# Designing a nanobody against a fission yeast methyltransferase

A loop tryptophan, with acidic residues and a pair of glycines for company, marks the site this nanobody addresses on alpha N-terminal protein methyltransferase 1 from Schizosaccharomyces pombe. Nothing here comes from an experiment: structures and binding effects alike are computed predictions.

Target sequence: MDPEKFYSDAIDYWNGVQPTVDGMLGGLGTGRIPQTDVVGSRTFLNRLNYRIGKIENLVAADCGAGIGRVTENVLLKIASHVDLVEPVENFISTAKKQLATKPCSFINVGLQNWTPEKNRYGLIWNQWCLSHLTDEDLIAYLSRCCEAIQEKGVICVKENVSSFEDTFDPIDSSVTRCEQSLKSLFKKANLVVVAETLQHGFPEELFPVKMYALVPHSS

Starting nanobody (VHH): QVQLVESGGGMVQPGGSLRLSCAASGFTFSNYFMSWVRRAPGKGPEWVSTIVPSGSKASYAESVEGRFTISRDNAKNTLYLQMNSLKPEDTALYYCAKIAHFRGKGLIQYWGQGTQVTVSS

In silico complex, binder last:
């Protein structure tokens, strides 16, 4: 796999997608999927209150933020400020308009090229974006996230998981990883899973969606 | 409200050609993957072909590759299937389908009533 082609093909795909909820969700934005997703994410975050609920004026990152759907419906409910990180110009400019009056910052960069500020975040939320990183860049990115979270902070991952082996999609230039591969990469980034759950309520034809809460392995 | 209306079916001799059309309405056509699916008498649905939203890429079932061509006109909200070198086993009801493509998976959201293609001498 040529990393430059891998990344450029993904940007080419997403540049052709409308900056709407329906576009972000591949045509599933007009039914129950958006709300089912939001409820699942909020429920999962409630389990993390023993850590992040103790952080005053919590700053969150919305990584691979698209048009800011997760920021608006999930992260701003618990964060005083959200940094949105998104490589697609059309998406992040749409997010700027939609969140213009909210406590948000907008960073137009791919995660493989983003260096987050150290000790800034109580929550780093990665949803439906890590499939666009090579294994090497994912490990490096997550390692940088370890330095960016605060002591009681959490790195969250919400992604499709393959039931068998890692699956490449040449249409959008993404890799859907199996759970074993994901957990191996978390370990290589010196991260420990402290909570995990399956998103319920999605059609069986789709890949399973899992949520993970990660913290640095102290050494 | 999503509507998909197929047309262009008919009776043709083996080796002949037909061009199917599908008029789409009720959604932003240019944002969606579109497919042709067929159902032969007494059989379940069989995927025939899929085209990406821009029209730049297409895929085909092995049984029709080289003979069938899927295309789309996003300005006219119309999907096409050009069928050449038709065989008796291509006899089926042909459906146009709107596809959700979510992170490596395709899901048929809607399909039309179909148009009948009959290949016999």

Numbering runs sequentially along each chain, without an antibody scheme. At the start, the binder's CDR3 loop supplies most of the interface, with F102 and R103 against that tryptophan, target W128. Every replacement is made in the binder, and each variant is compared with its parent, the best design so far.

1. Y32F removes the hydroxyl from a CDR1 tyrosine that hydrogen-bonds to target D22 and rests on target G27. The variant ranks worse and is dropped. Its pose is uncertain, but phenylalanine cannot make that side-chain hydrogen bond, which plausibly explains the loss.

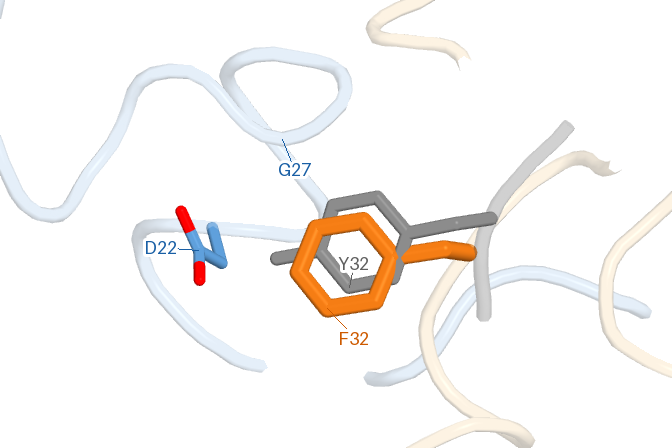
Y32F beside target D22 and G27, with the old side chain in gray, the new one in orange and target residues in blue. Only one of the repeated predictions is pictured each time, with dashes for its possible hydrogen bonds; a bond that most other predictions lack is treated as absent in the text.

2. A100L enlarges a CDR3 alanine lying against target G27 and L28. Predicted binding is about the same, so the parent stays. The model cannot place this variant reliably, leaving open how the leucine fits.

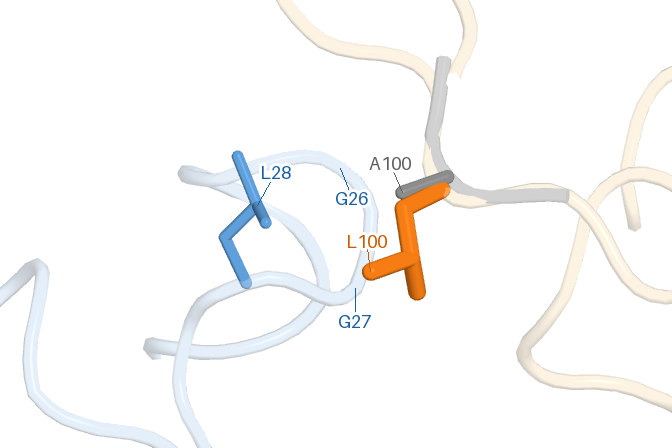
A100L with target G26, G27 and L28.

3. K57R replaces a CDR2 lysine that only grazes target I171. This is a better predicted binder and becomes the parent. The arginine lies against target Y13 and hydrogen-bonds to the backbone of target P170 and I171. Its flat guanidinium group, rich in hydrogen-bond donors, probably bridges these patches better than lysine's single amine.

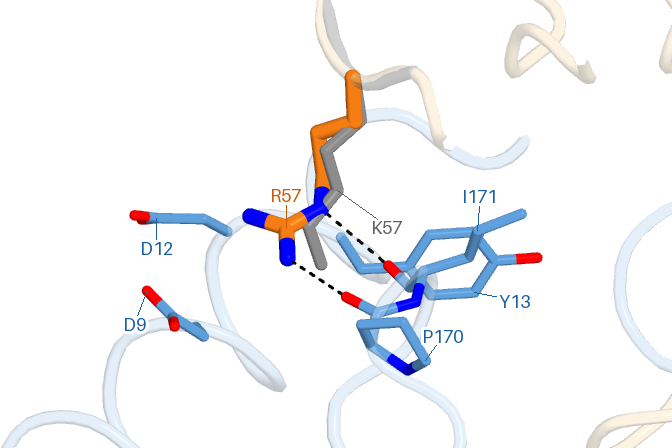
K57R with target D9, D12, Y13, P170 and I171, the old binder laid onto the new pose.

4. S56R+R103Q changes two loops. In CDR2, S56 has no lasting target contact. In CDR3, R103 touches target W14, W128 and N160, hydrogen-bonds to target H132 and the W128 backbone, and uses its own backbone to bond with target T176. The predicted gain is large, and both replacements carry forward. R56 forms a salt bridge with target D12, as R57 now does too. Q103 keeps the bonds to target W128 and T176, adds one to S131, and reaches D172 through its backbone. Either replacement could be responsible.

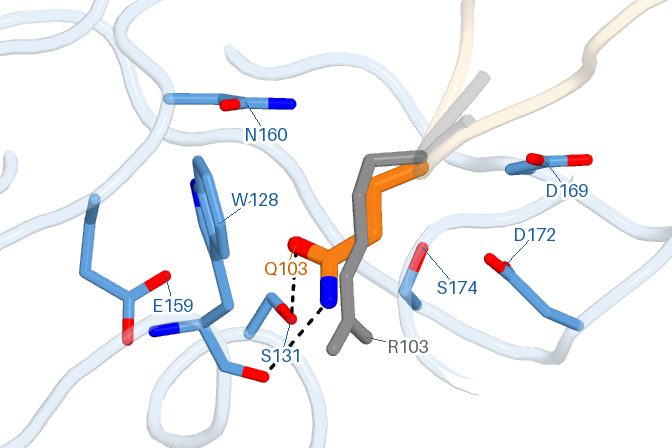
R103Q among target W128, S131, E159, N160, D169, D172 and S174.

5. R57K puts lysine back where arginine now touches target D9 and Y13, forms salt bridges with D9 and D12, and bonds to the P170 and I171 backbone. The variant ranks far worse, so R57 stays. Lysine keeps only the bond to target P170, and binder V52 loses target Y13 and I171. Positive charge alone appears insufficient here.

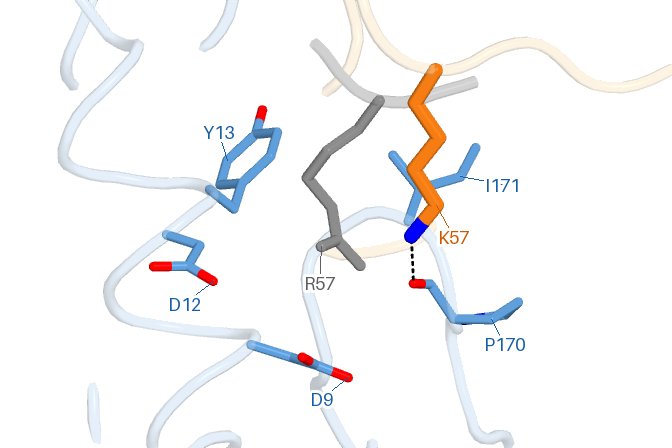
R57K with target D9, D12, Y13, P170 and I171.

6. R56S restores serine in place of the arginine paired with target D12. The ranking hardly moves, and the parent keeps R56. Serine makes no lasting contact, and binder R57 also loses its bridge to target D12, so those bridges seem dispensable. Since this variant retains Q103, it points to R103Q as the main source of the gain in variant 4. A shorter, neutral amide may suit that polar pocket better than arginine.

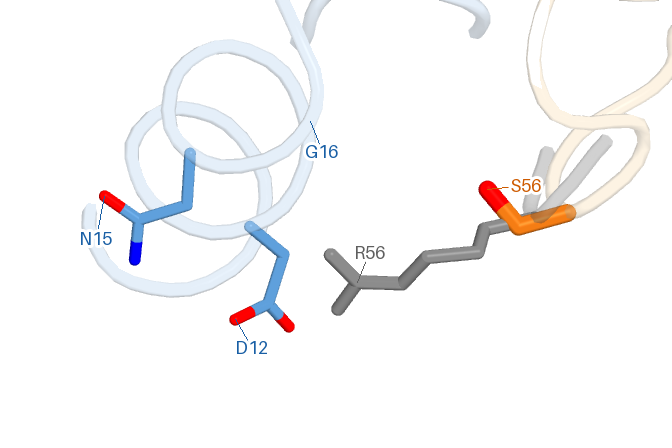
R56S near target D12, N15 and G16.

7. A100Y puts an aromatic ring where alanine meets target G27 and L28. The result is a large predicted loss, and alanine stays. Tyrosine touches the same residues, but binder Y32 loses target D22 and G27, and binder F33 loses target G26. Given that leucine ranks level with alanine, the likely problem is this particular broad, rigid side chain displacing CDR1.

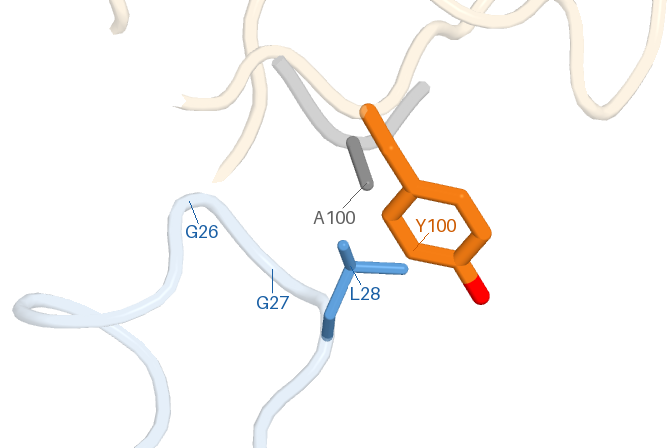
A100Y with target G26, G27 and L28.

8. A58F enlarges a CDR2 alanine that just brushes target I171. The variant is expected to be a stronger binder and becomes the parent. Phenylalanine also only brushes target I171, so the contacts do not explain the gain.

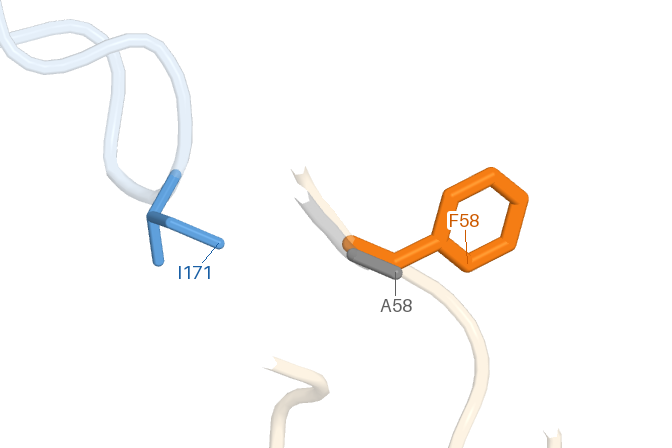
A58F beside target I171.

9. R57K returns, now next to F58. The parent's arginine lies against target D9, D12 and Y13, pairs with both aspartates, and bonds to the P170 and I171 backbone. The variant is a far poorer predicted binder and is discarded. Lysine merely skims target P170 and I171, and binder V52 again loses its contacts. Arginine's reach and multiple donors probably hold this part of CDR2 in place.

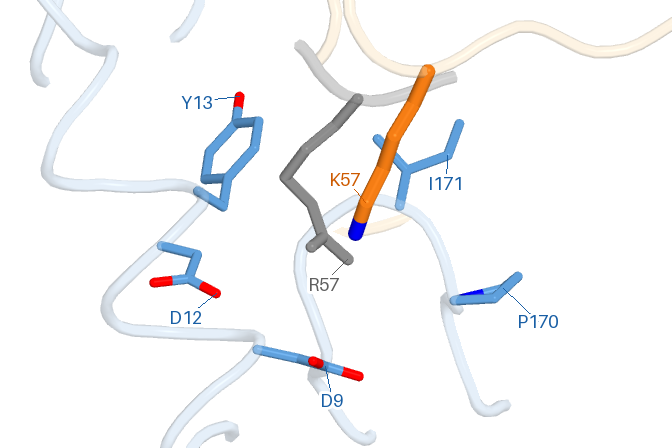
R57K among target D9, D12, Y13, P170 and I171.

10. V52Y+Q103Y introduces two tyrosines. V52 in CDR2 sits against target Y13 and I171, while Q103 hydrogen-bonds with target W128, S131, D172 and T176. The pair ranks far worse, and neither is kept. No dependable pose emerges. Crowding is plausible at either position, but their effects cannot be separated.

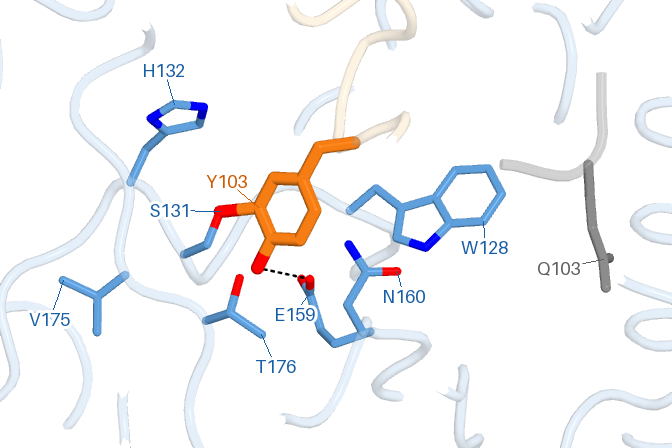
Q103Y with target W128, S131, H132, E159, N160, V175 and T176, the old binder laid onto the new pose.

11. F58A+Q109E removes the ring grazing target I171 and makes an acid of the CDR3 glutamine bonded to the target G27 backbone. A much weaker binder is expected, so the parent stands. The new contacts are uncertain. Glutamate cannot donate a hydrogen bond as glutamine does, but the variant also undoes an earlier gain, so both replacements may contribute.

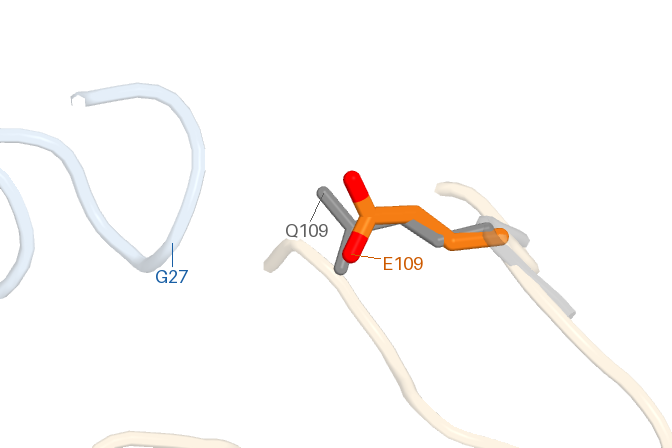
Q109E beside target G27.

12. H101Y replaces a CDR3 histidine that touches target I171, hydrogen-bonds to target D169 and pairs backbone to backbone with target G26. Predicted binding is essentially unchanged, and histidine stays. Tyrosine preserves all of these interactions and also leans on target D169, while other contacts shift. Either polar ring seems able to do the job.

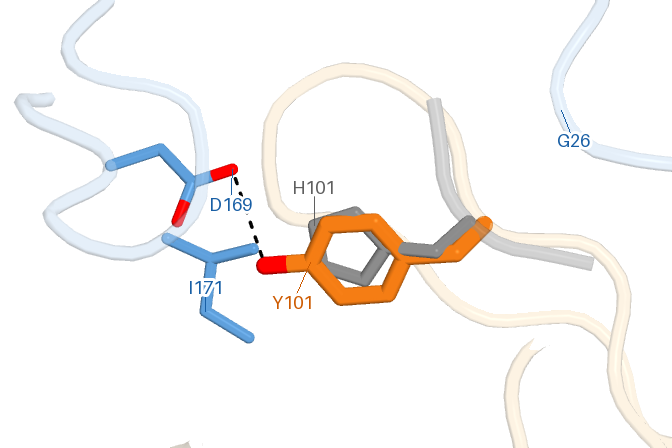
H101Y with target G26, D169 and I171.

13. G104N adds a side chain to a CDR3 glycine whose backbone bonds to target D169. This brings a large predicted loss, and glycine is retained. Asparagine keeps that bond, adds one to the target T167 backbone, and touches target T167, D169 and F207. However, binder Y32 and F33 lose packing around target D22, G26 and G27. Glycine's small size or flexibility may let both loops settle together.

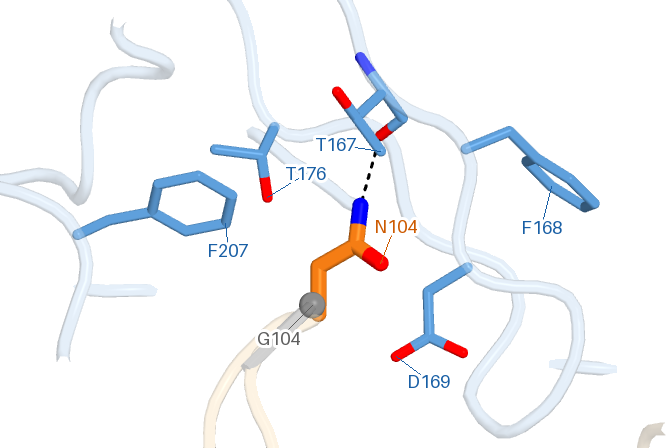
G104N among target T167, F168, D169, T176 and F207.

14. S54H+H101M alters a CDR2 serine that skims target G16 and the histidine that meets target G26, D169 and I171. The variant ranks worse and is set aside. H54 now rests on target G16, while M101 keeps only the backbone bond to target G26. Losing the polar ring is a reasonable explanation, though H54 could also be responsible, as nearby binder V52 and R57 shed some packing.

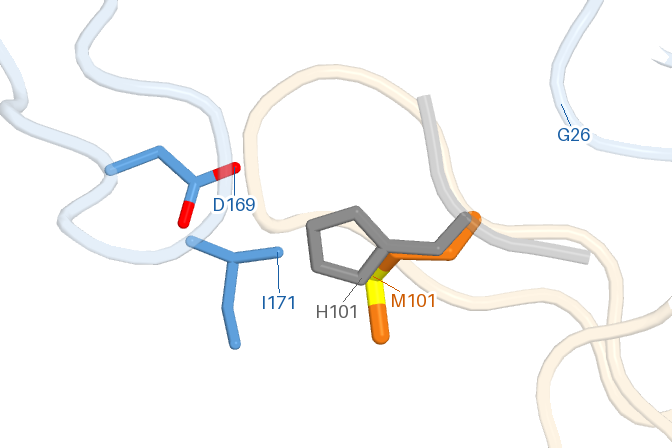
H101M with target G26, D169 and I171.

15. F33A+R56S trims a CDR1 ring lying against target Y13 and G26, along with the arginine that engages the side chain and backbone of target D12. This is a poorer predicted binder, and the parent remains. A33 has no lasting contact, and S56 scarcely reaches target D12. Because R56S alone makes little difference in an earlier parent, the missing ring is the likelier cause.

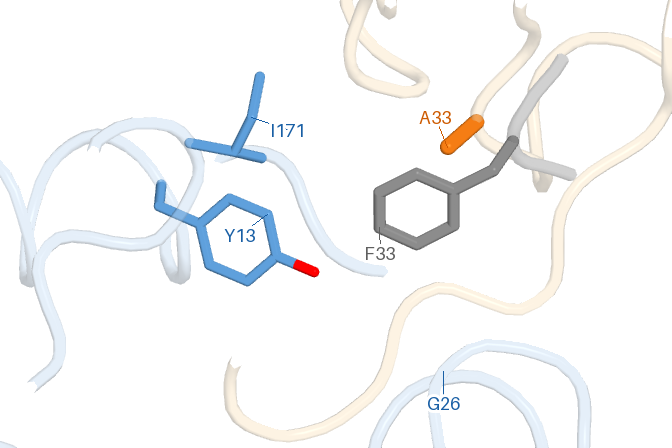
F33A with target Y13, G26 and I171.

16. Q109N shortens the glutamine that hydrogen-bonds to the target G27 backbone. The predicted loss is large, so glutamine stays. Without a trustworthy pose the reason is tentative, but the same amide on a shorter stem may fail to reach its partner.

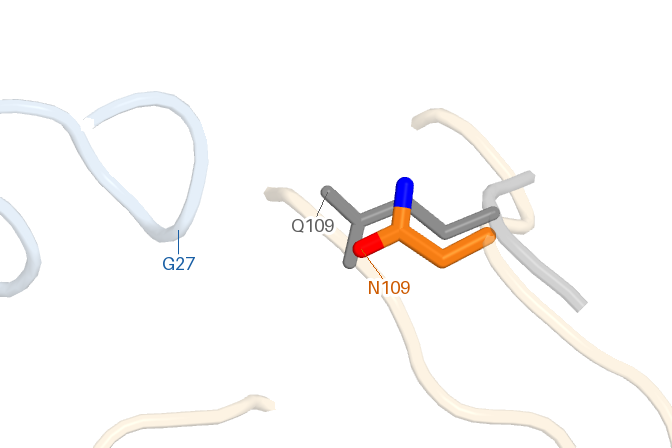
Q109N beside target G27.

17. F102M+K105Q changes two CDR3 residues: a phenylalanine against target L25 and W128, and a lysine along target L206 and F207. The variant ranks far worse and is not kept. Both new side chains retain those partners. M102 adds target L28, and Q105 bonds to the backbone of target E205 and F207, yet binder Y32, F33 and V52 each lose some packing. The nanobody may sit less well overall, though neither replacement can be singled out.

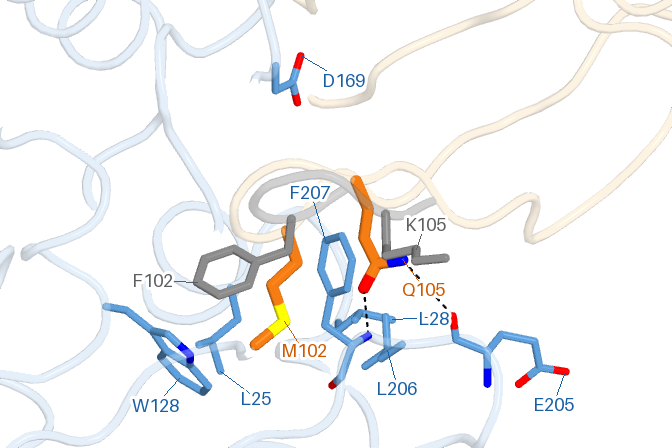
F102M+K105Q with target L25, L28, W128, D169, E205, L206 and F207.

The best design overall is variant 8, which carries S56R+K57R+A58F+R103Q. It ranks far better than the start, and its interface is predicted with confidence.

Final sequence: QVQLVESGGGMVQPGGSLRLSCAASGFTFSNYFMSWVRRAPGKGPEWVSTIVPSGRRFSYAESVEGRFTISRDNAKNTLYLQMNSLKPEDTALYYCAKIAHFQGKGLIQYWGQGTQVTVSS

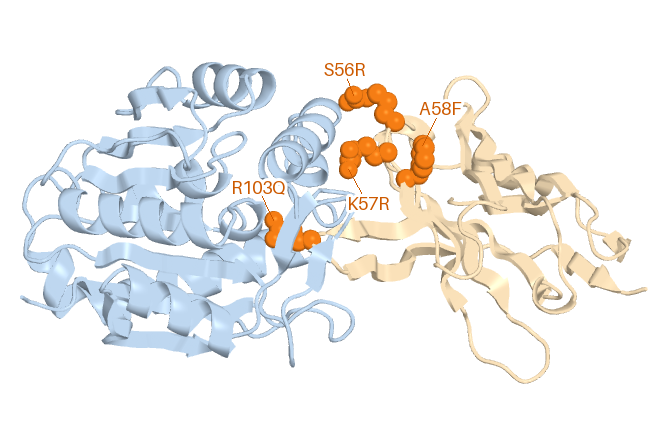
The whole final complex, with the target in pale blue, the binder in pale orange and side chains that differ from the start as orange spheres.

Against this target, the predictions most clearly favor two binder side chains that hydrogen-bond to the target's backbone. Arginine at 57 links target P170 and I171 to the helix bearing D9 and Y13, and lysine is no substitute. Glutamine at 103 fits the polar pocket by target W128 and S131. Phenylalanine at binder position 58 also helps, for unclear reasons, whereas arginine at 56 looks optional.

Around the target's G26 and G27, the predictions favor keeping the binder's Y32 hydroxyl, the full length of Q109 and probably the F33 ring. Position 101 accepts histidine or tyrosine, both able to bond with target D169. Glycine is preferred at 104, and V52, F102 and K105 are best left alone, though the evidence for those three comes only from paired replacements.

The changes to avoid include tyrosine at 100 and asparagine at 104. Both keep or add local contacts while CDR1 loses packing, which suggests that the predictions favor keeping all the loops seated over gaining contacts at any one position.